# Side-chain changes in a nanobody against an HD domain-containing protein

Target, an HD domain-containing protein from Actinomycetota: MGVHVGDLLRTIEEWGEVGDRRSELRLLALVHDSLKFQVSNRLPKAGRNDHAVRARLFAEDYTDDERLLSTIEQHDRPYQIWRRLRRAGRPDERAFARMLESVPDLSLFLRFVELDGSTAGKNPEPVDWFRGELRRRRPV

Starting nanobody (both chains numbered sequentially): DVQLQESGGGLVQAGGSLRLSCAASGSDLDNLLSGWWRQAPGKEREFVARIDVLGVITLADSVKGRFTISIDSAENTLALQMNRLKPEDTAVYYCFAYESRNYWGQGTQVTVSS

Computed backbone of the complex, before any changes:
Amino acid sequence: MGVHVGDLLRTIEEWGEVGDRRSELRLLALVHDSLKFQVSNRLPKAGRNDHAVRARLFAEDYTDDERLLSTIEQHDRPYQIWRRLRRAGRPDERAFARMLESVPDLSLFLRFVELDGSTAGKNPEPVDWFRGELRRRRPV
Amino acid sequence: DVQLQESGGGLVQAGGSLRLSCAASGSDLDNLLSGWWRQAPGKEREFVARIDVLGVITLADSVKGRFTISIDSAENTLALQMNRLKPEDTAVYYCFAYESRNYWGQGTQVTVSS
């Protein structure tokens, strides 16, 4: 278990997460850390059989909960969309919409993205942007 | 920086109601994760309620059906309506908000007499 996951687990406790949400975030942190060292022998190494598919397939060894699986699969997507926005000067609205459609528990998803983005040395702008976009898109 | 100030605590008889308020400055509560924690003498601080930026409310099991959390956007205040109070609800109640880090109020005492 790497030093990074220890930081995430400590942050969850510092945030005061409780109950099911605490358990869900702790599982996500552990799976996320294990993914960094996983050899992809269970995934074909072709084309779009890529990090997202491999991450989800790995996580399926630990949970059947689609909320958790979709969170692992999609957790880098906010950063990727933010980077394209910075490069292109305009938001990729279709990519953002597809990401939201892929995540059944948006509150959990946001919390994990915030957790993953909280580690020392990370640029806070992608997470701050994502949070703002979710707030702006919230039904009245 | 977000600043939080609780009010509305006091002494109330078991079965009664009390409404706590938390005034926020420095940021709009509508853009924050915010909520309430409490700490009874000799016990660890425990979660009571929160509302996230999506409007999703989470309540501790011990207060479900009795407590309601809400935001007044015009006044930028977070409220906790506490009904059917029990002696076990006696604690210092803390307002919190999250924006990259946690911000805490100073707390307000709630005492429920039997």
């Amino acid at each position: 278990m790497g030093v990074h996951v220890g930081d995430l687990l400590r942050t969850i406790e510092e945030w005061g997460e409780v109950g099911d949400r605490r358990s869900e975030l702790r599982l996500l942190a552990l799976v996320h850390d294990s993914l960094k060292f996983q050899v992809s022998n269970r995934l074909p190494k072709a084309g779009r059989n890529d990090h997202a598919v491999r991450a989800r397939l790995f996580a399926e060894d630990y949970t059947d909960d689609e909320r958790l699986l979709s969170t692992i699969e999609q957790h880098d997507r906010p950063y990727q969309i933010w980077r394209r926005l910075r490069r292109a000067g305009r938001p990729d609205e279709r990519a953002f919409a597809r990401m939201l459609e892929s995540v059944p528990d948006l509150s959990l998803f946001l919390r994990f993205v915030e957790l993953d983005g909280s580690t020392a040395g990370k640029n806070p702008e992608p997470v701050d942007w994502f949070r703002g976009e979710l707030r702006r898109r919230r039904p009245v | 920086d977000v600043q939080l100030q609780e009010s509305g605590g006091g002494l109330v008889q078991a079965g009664g109601s009390l409404r706590l308020s938390c005034a926020a400055s420095g940021s709009d509560l509508d853009n924050l994760l915010s909520g309430w924690w409490r700490q009874a003498p000799g016990k660890e601080r425990e979660f009571v309620a929160r509302i996230d930026v999506l409007g999703v409310i989470t309540l501790a099991d011990s207060v479900k059906g009795r407590f309601t959390i809400s935001i007044d956007s015009a006044e930028n205040t977070l409220a906790l309506q506490m009904n059917r109070l029990k002696p076990e609800d006696t604690a210092v109640y803390y307002c919190f908000a999250y924006e990259s880090r946690n911000y805490w109020g100073q707390g307000t005492q709630v005492t429920v007499s039997s």

All structures and outcomes below were computed, and none was tested experimentally.

## Leucine 54 to glycine

Changing leucine 54 to glycine in CDR2 gave much lower predicted affinity than the starting design. The leucine had rested against the target's helical residues Leu106, Ser107 and Leu134. Without this side chain, no reliable complex was modelled, suggesting that it served as a hydrophobic anchor.

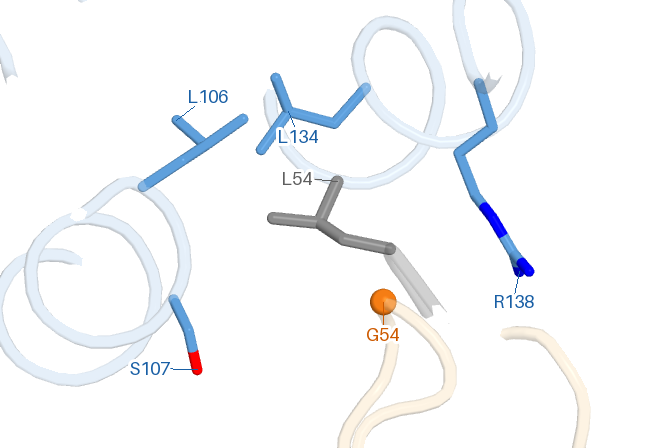
Leucine 54 to glycine near target Leu106, Ser107 and Leu134, with the old side chain gray, the new one orange and target residues blue. Throughout, dashed lines are the polar contacts of just the one model drawn; only those that persist from model to model count as bonds in the text.

## Leucine 54 to glutamate and tyrosine 98 to methionine

Leucine 54 to glutamate, with tyrosine 98 to methionine in CDR3, was expected to reduce affinity greatly. The binding mode became uncertain. A charge facing the target's leucines and the loss of the ring against its Trp15 could both have contributed.

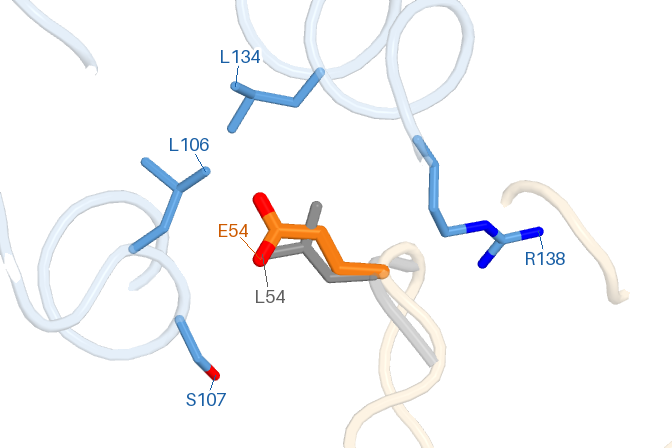
Leucine 54 to glutamate, overlaid on the earlier pose, near target Leu106, Ser107 and Leu134.

## Asparagine 31 to leucine and tyrosine 98 to phenylalanine

Predicted affinity was much higher with asparagine 31 to leucine in CDR1 and tyrosine 98 to phenylalanine. Asn31 had only grazed target Arg131 and Arg135, whereas Leu31 lay against Arg135 and made a backbone hydrogen bond to Arg131. Phe98 kept the contact with target Trp15 and added Thr11 and Ser118.

Better nonpolar packing plausibly outweighed the hydrogen bonds lost at binder Asp30 and Asp52, although neither change was tested alone. This mutant became the current lead.

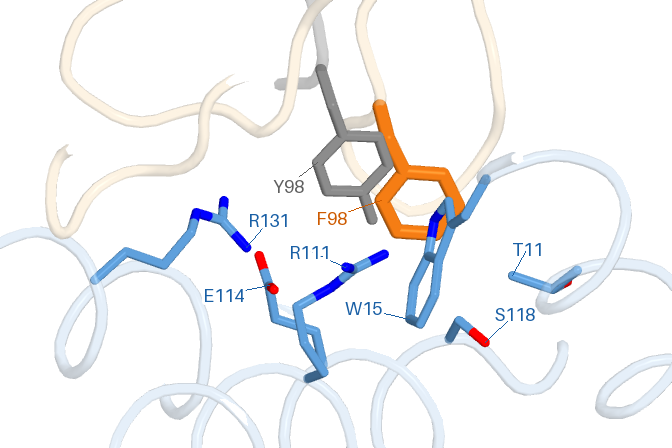
Tyrosine 98 to phenylalanine near target Thr11, Trp15 and Ser118.

## Asparagine 102 to serine

Asparagine 102 to serine in CDR3 was expected to enhance affinity and was carried forward. Both residues hydrogen-bonded to target Glu14, and binder Val53 lost its contact with target Arg131, so the contacts did not explain the gain.

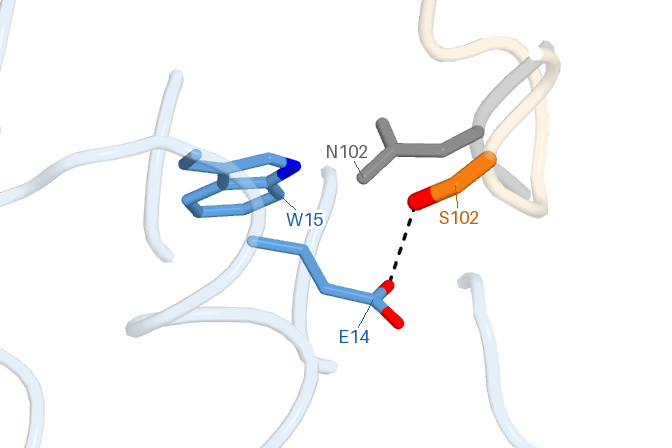
Asparagine 102 to serine near target Glu14 and Trp15.

## Aspartate 52 to phenylalanine

With aspartate 52 to phenylalanine in CDR2, predicted affinity was far lower than for the current lead. Asp52 had formed a salt bridge with target Arg111, which a bulky, uncharged ring could not reproduce. The mutant could not be placed reliably on the target.

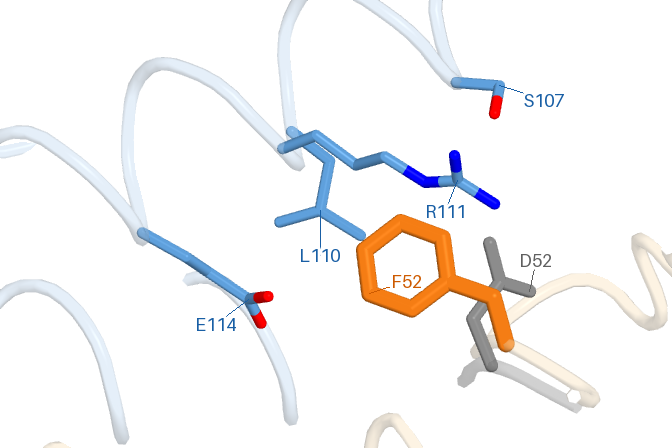
Aspartate 52 to phenylalanine near target Ser107 and Arg111.

## Leucine 54 to aspartate

Leucine 54 to aspartate was expected to reduce affinity sharply. In the current lead, Leu54 contacted target Leu110 as well as Leu106, Ser107 and Leu134. No dependable pose emerged with aspartate, probably because burying a carboxylate among leucines is costly.

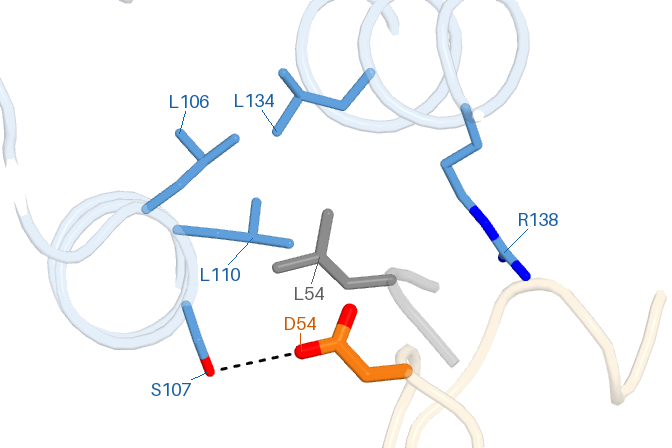
Leucine 54 to aspartate near target Leu106, Leu110 and Leu134.

## Aspartate 30 to tyrosine and leucine 31 to glutamine

Combining aspartate 30 to tyrosine with leucine 31 to glutamine in CDR1 gave much lower predicted affinity. Tyr30 still touched target Arg135 but could not keep the aspartate's salt bridge. Gln31 retained the backbone hydrogen bond to Arg131 while losing contact with Arg135. Binder Val53 also lost its backbone hydrogen bond to target Arg138, so the cost may have been shared.

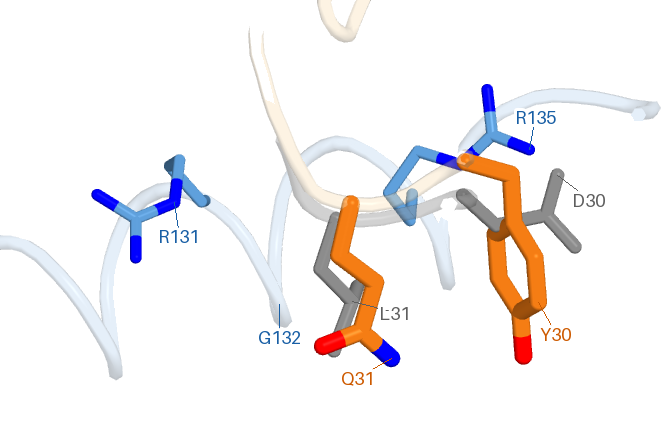
Aspartate 30 to tyrosine and leucine 31 to glutamine near target Arg131 and Arg135.

## Valine 53 to alanine

Predicted affinity was lower after changing valine 53 to alanine in CDR2. The backbone hydrogen bond to target Arg138 survived, but packing against Leu110 and Arg135 did not. A methyl group was apparently too small to reach them.

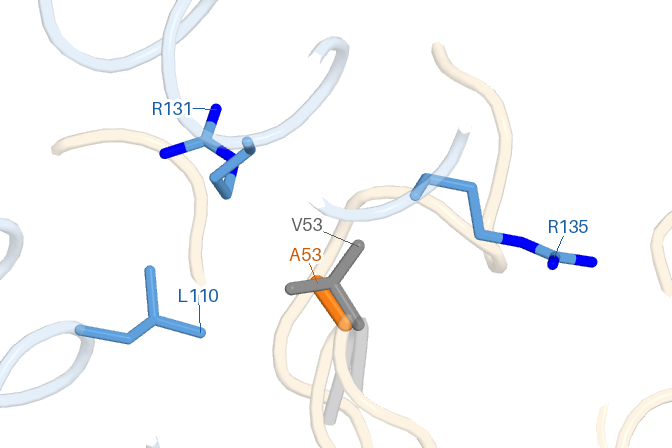
Valine 53 to alanine near target Leu110 and Arg135.

## Leucine 33 to arginine

Leucine 33 to arginine in CDR1 was expected to reduce affinity substantially. The leucine had sat against target Trp15 and Arg111. A longer, positive side chain probably crowded this site and repelled Arg111, and the modelled complex was unreliable.

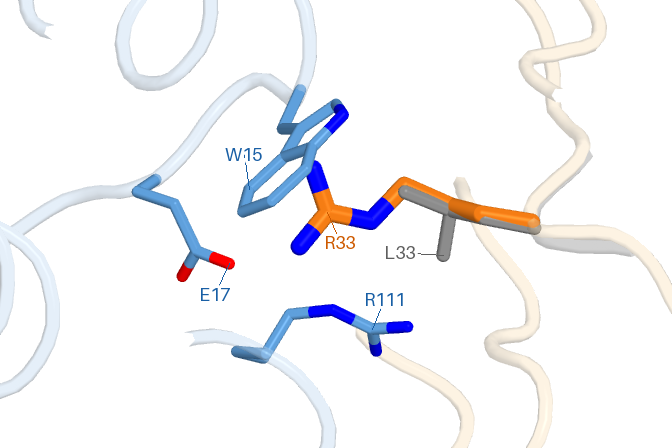
Leucine 33 to arginine, overlaid on the earlier pose, near target Trp15 and Arg111.

## Leucine 54 to tyrosine

The leucine 54 to tyrosine mutant had much lower predicted affinity. The ring contacted target Leu110 and Leu134 but missed Leu106 and Ser107, and binder Asp30 lost its salt bridge with target Arg135. Alongside the glycine and acidic mutants, this suggested that the site required leucine's shape as well as its hydrophobicity.

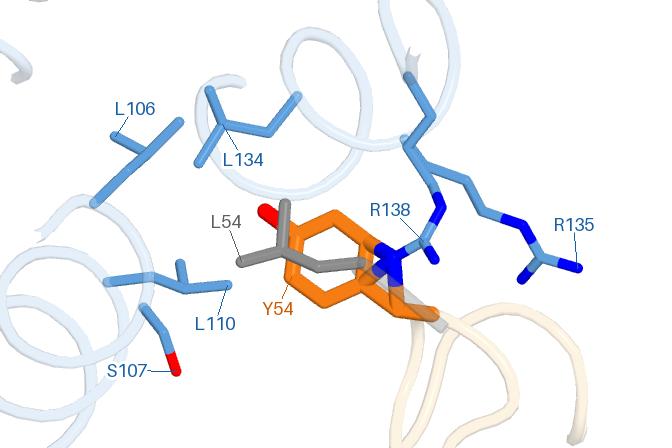
Leucine 54 to tyrosine near target Leu106, Ser107, Leu110 and Leu134.

## Leucine 33 to arginine and aspartate 52 to phenylalanine

Together, leucine 33 to arginine and aspartate 52 to phenylalanine gave far lower predicted affinity, as each had alone. Both original residues had engaged target Arg111, through packing and a salt bridge respectively. Neither replacement rescued the other, and the pose remained uncertain.

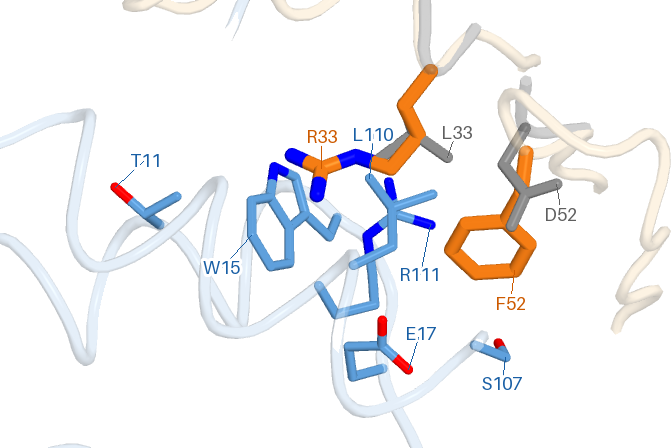
Leucine 33 to arginine and aspartate 52 to phenylalanine, overlaid on the earlier pose, near target Trp15 and Arg111.

## Phenylalanine 98 to valine

Phenylalanine 98 to valine was expected to reduce affinity markedly. Valine still touched target Trp15 but no longer reached Thr11 or Ser118, and target Arg131 lost its hydrogen bond to the binder's Leu31 backbone. The site seemed to need a broad ring to span it.

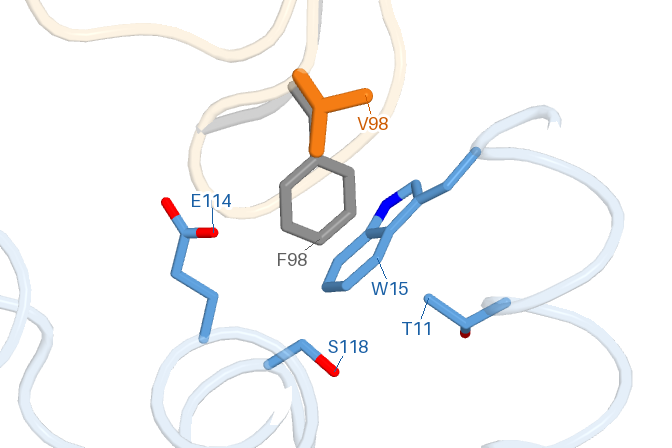
Phenylalanine 98 to valine near target Thr11, Trp15 and Ser118.

## Leucine 32 to isoleucine

Predicted affinity was essentially unchanged by leucine 32 to isoleucine in CDR1, and the current lead was retained. Both isomers only brushed target Arg131. Binder Asp30 lost its salt bridge with target Arg135, suggesting that this pairing was dispensable.

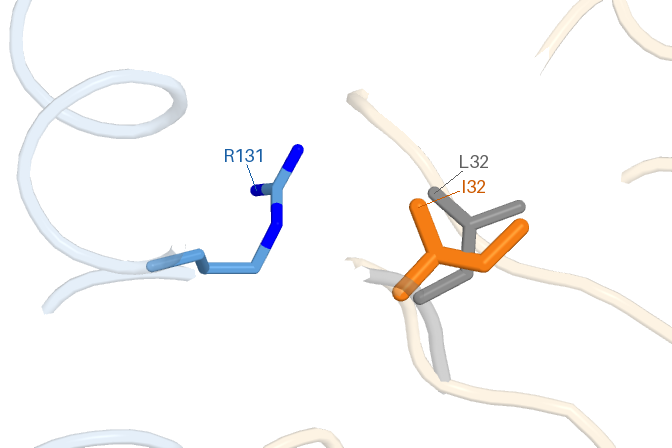
Leucine 32 to isoleucine near target Arg131.

## Valine 56 to isoleucine and glutamate 99 to arginine

Valine 56 to isoleucine in CDR2, with glutamate 99 to arginine in CDR3, gave higher predicted affinity. Glu99 had paired with target Arg131 while lying near the like-charged Asp128. Arg99 reversed this arrangement, forming a salt bridge with Asp128 while lying near Arg131.

Ile56 made marginal contact with target Ser107, where valine had made no consistent contact. The new salt bridge may have been better placed, but the two effects could not be separated. Both changes entered the current lead.

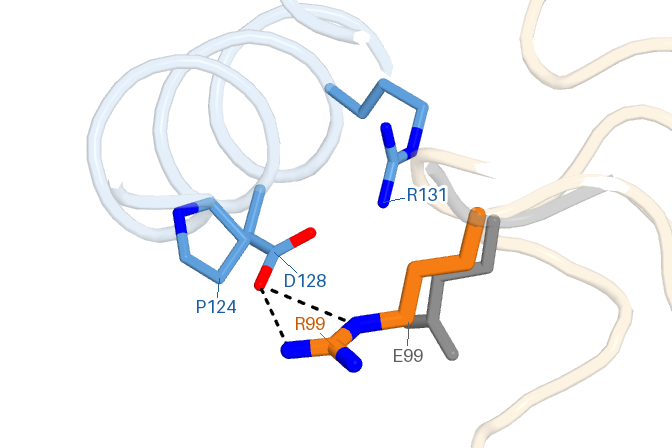
Glutamate 99 to arginine near target Asp128 and Arg131.

## Leucine 32 to tryptophan

Leucine 32 to tryptophan left predicted affinity about the same and was not adopted. Leucine had scarcely reached target Arg131, and tryptophan made no persistent target contact. Although other contacts shifted, this position appeared peripheral to binding.

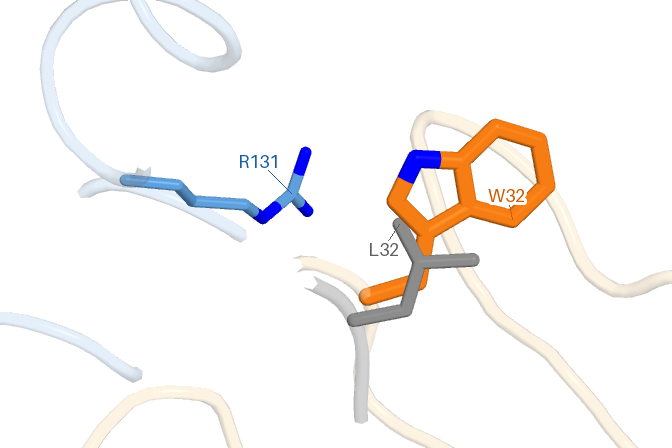
Leucine 32 to tryptophan near target Arg131.

## Leucine 31 to glutamine and arginine 50 to asparagine

Leucine 31 to glutamine, with arginine 50 to asparagine in CDR2, was expected to reduce affinity. This time Gln31 preserved the leucine's contacts. Asn50 kept a hydrogen bond to the target's Trp15 backbone but lost the arginine's bond to the Gly16 backbone and its salt bridge with Glu17. Binder Asp52 also lost its pairing with target Arg111. These losses pointed toward position 50, without isolating it.

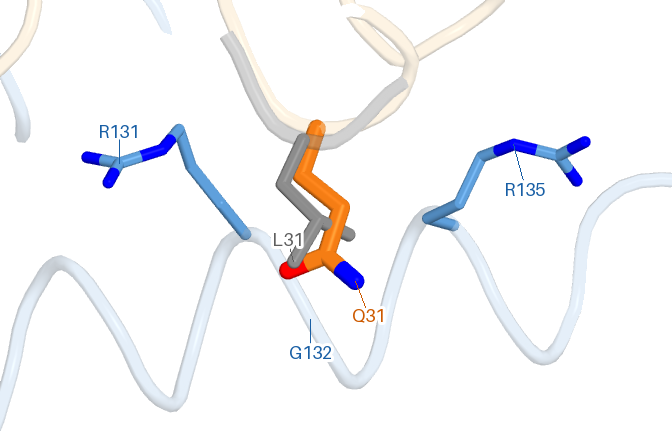
Leucine 31 to glutamine near target Arg131 and Arg135.

## Arginine 50 to methionine and valine 53 to asparagine

Predicted affinity was much lower with arginine 50 to methionine and valine 53 to asparagine. Met50 lay against target Trp15 but made none of the arginine's polar bonds. Asn53 hydrogen-bonded to target Arg131 and Arg135, while losing valine's packing against Arg135 and backbone bond to Arg138. The new bonds apparently could not offset these losses, and the salt bridge from binder Asp52 to target Arg111 again disappeared.

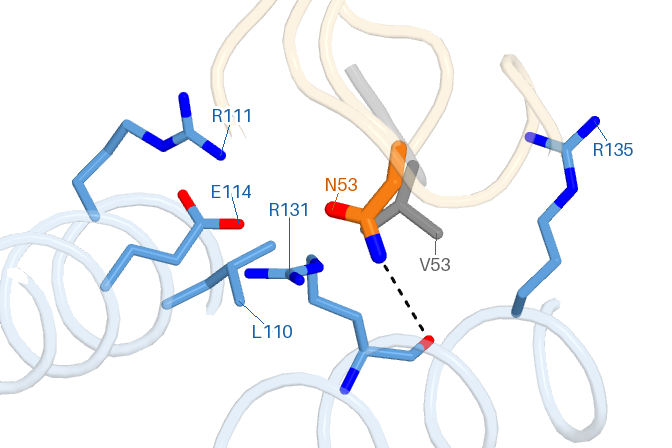
Valine 53 to asparagine near target Arg131 and Arg135.

## Final design and target preferences

The best design carried Leu31, Ile56, Phe98, Arg99 and Ser102. Its interface was confidently modelled, and its predicted affinity was much higher than that of the starting nanobody.

Final sequence: DVQLQESGGGLVQAGGSLRLSCAASGSDLDLLLSGWWRQAPGKEREFVARIDVLGIITLADSVKGRFTISIDSAENTLALQMNRLKPEDTAVYYCFAFRSRSYWGQGTQVTVSS

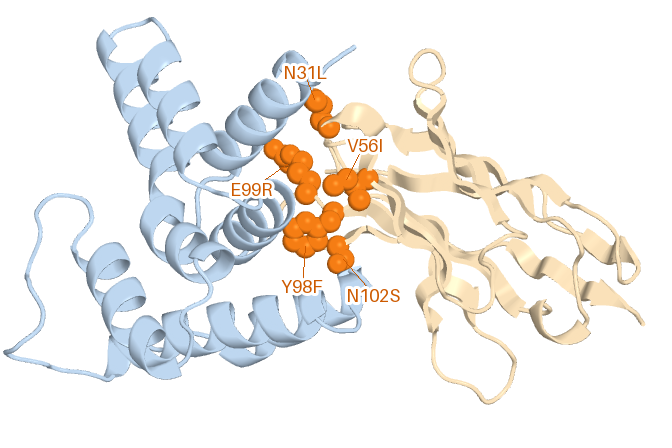
The final complex, with the target pale blue, the binder pale orange and side chains differing from the start as orange spheres.

The predictions favored well-fitted nonpolar side chains on the target's helices: binder Leu54 against Leu106, Leu110 and Leu134, Phe98 across Thr11, Trp15 and Ser118, Leu33 against Trp15 and Arg111, and Val53 and Leu31 along Arg135. Framework Trp37 and Phe47 added packing around target Gly16.

Around these, the predictions favored binder Asp52 opposite target Arg111, Arg50 reaching Glu17 and the adjacent backbone, and Ser102 bonded to Glu14. Arg99 opposite Asp128 was favored in combination with Ile56. Position 32 tolerated both hydrophobic replacements. The predictions argued against smaller side chains at 53 or 98, glycine, acids or tyrosine at 54, arginine at 33, and loss of the charge at 52 or, less certainly, at 50.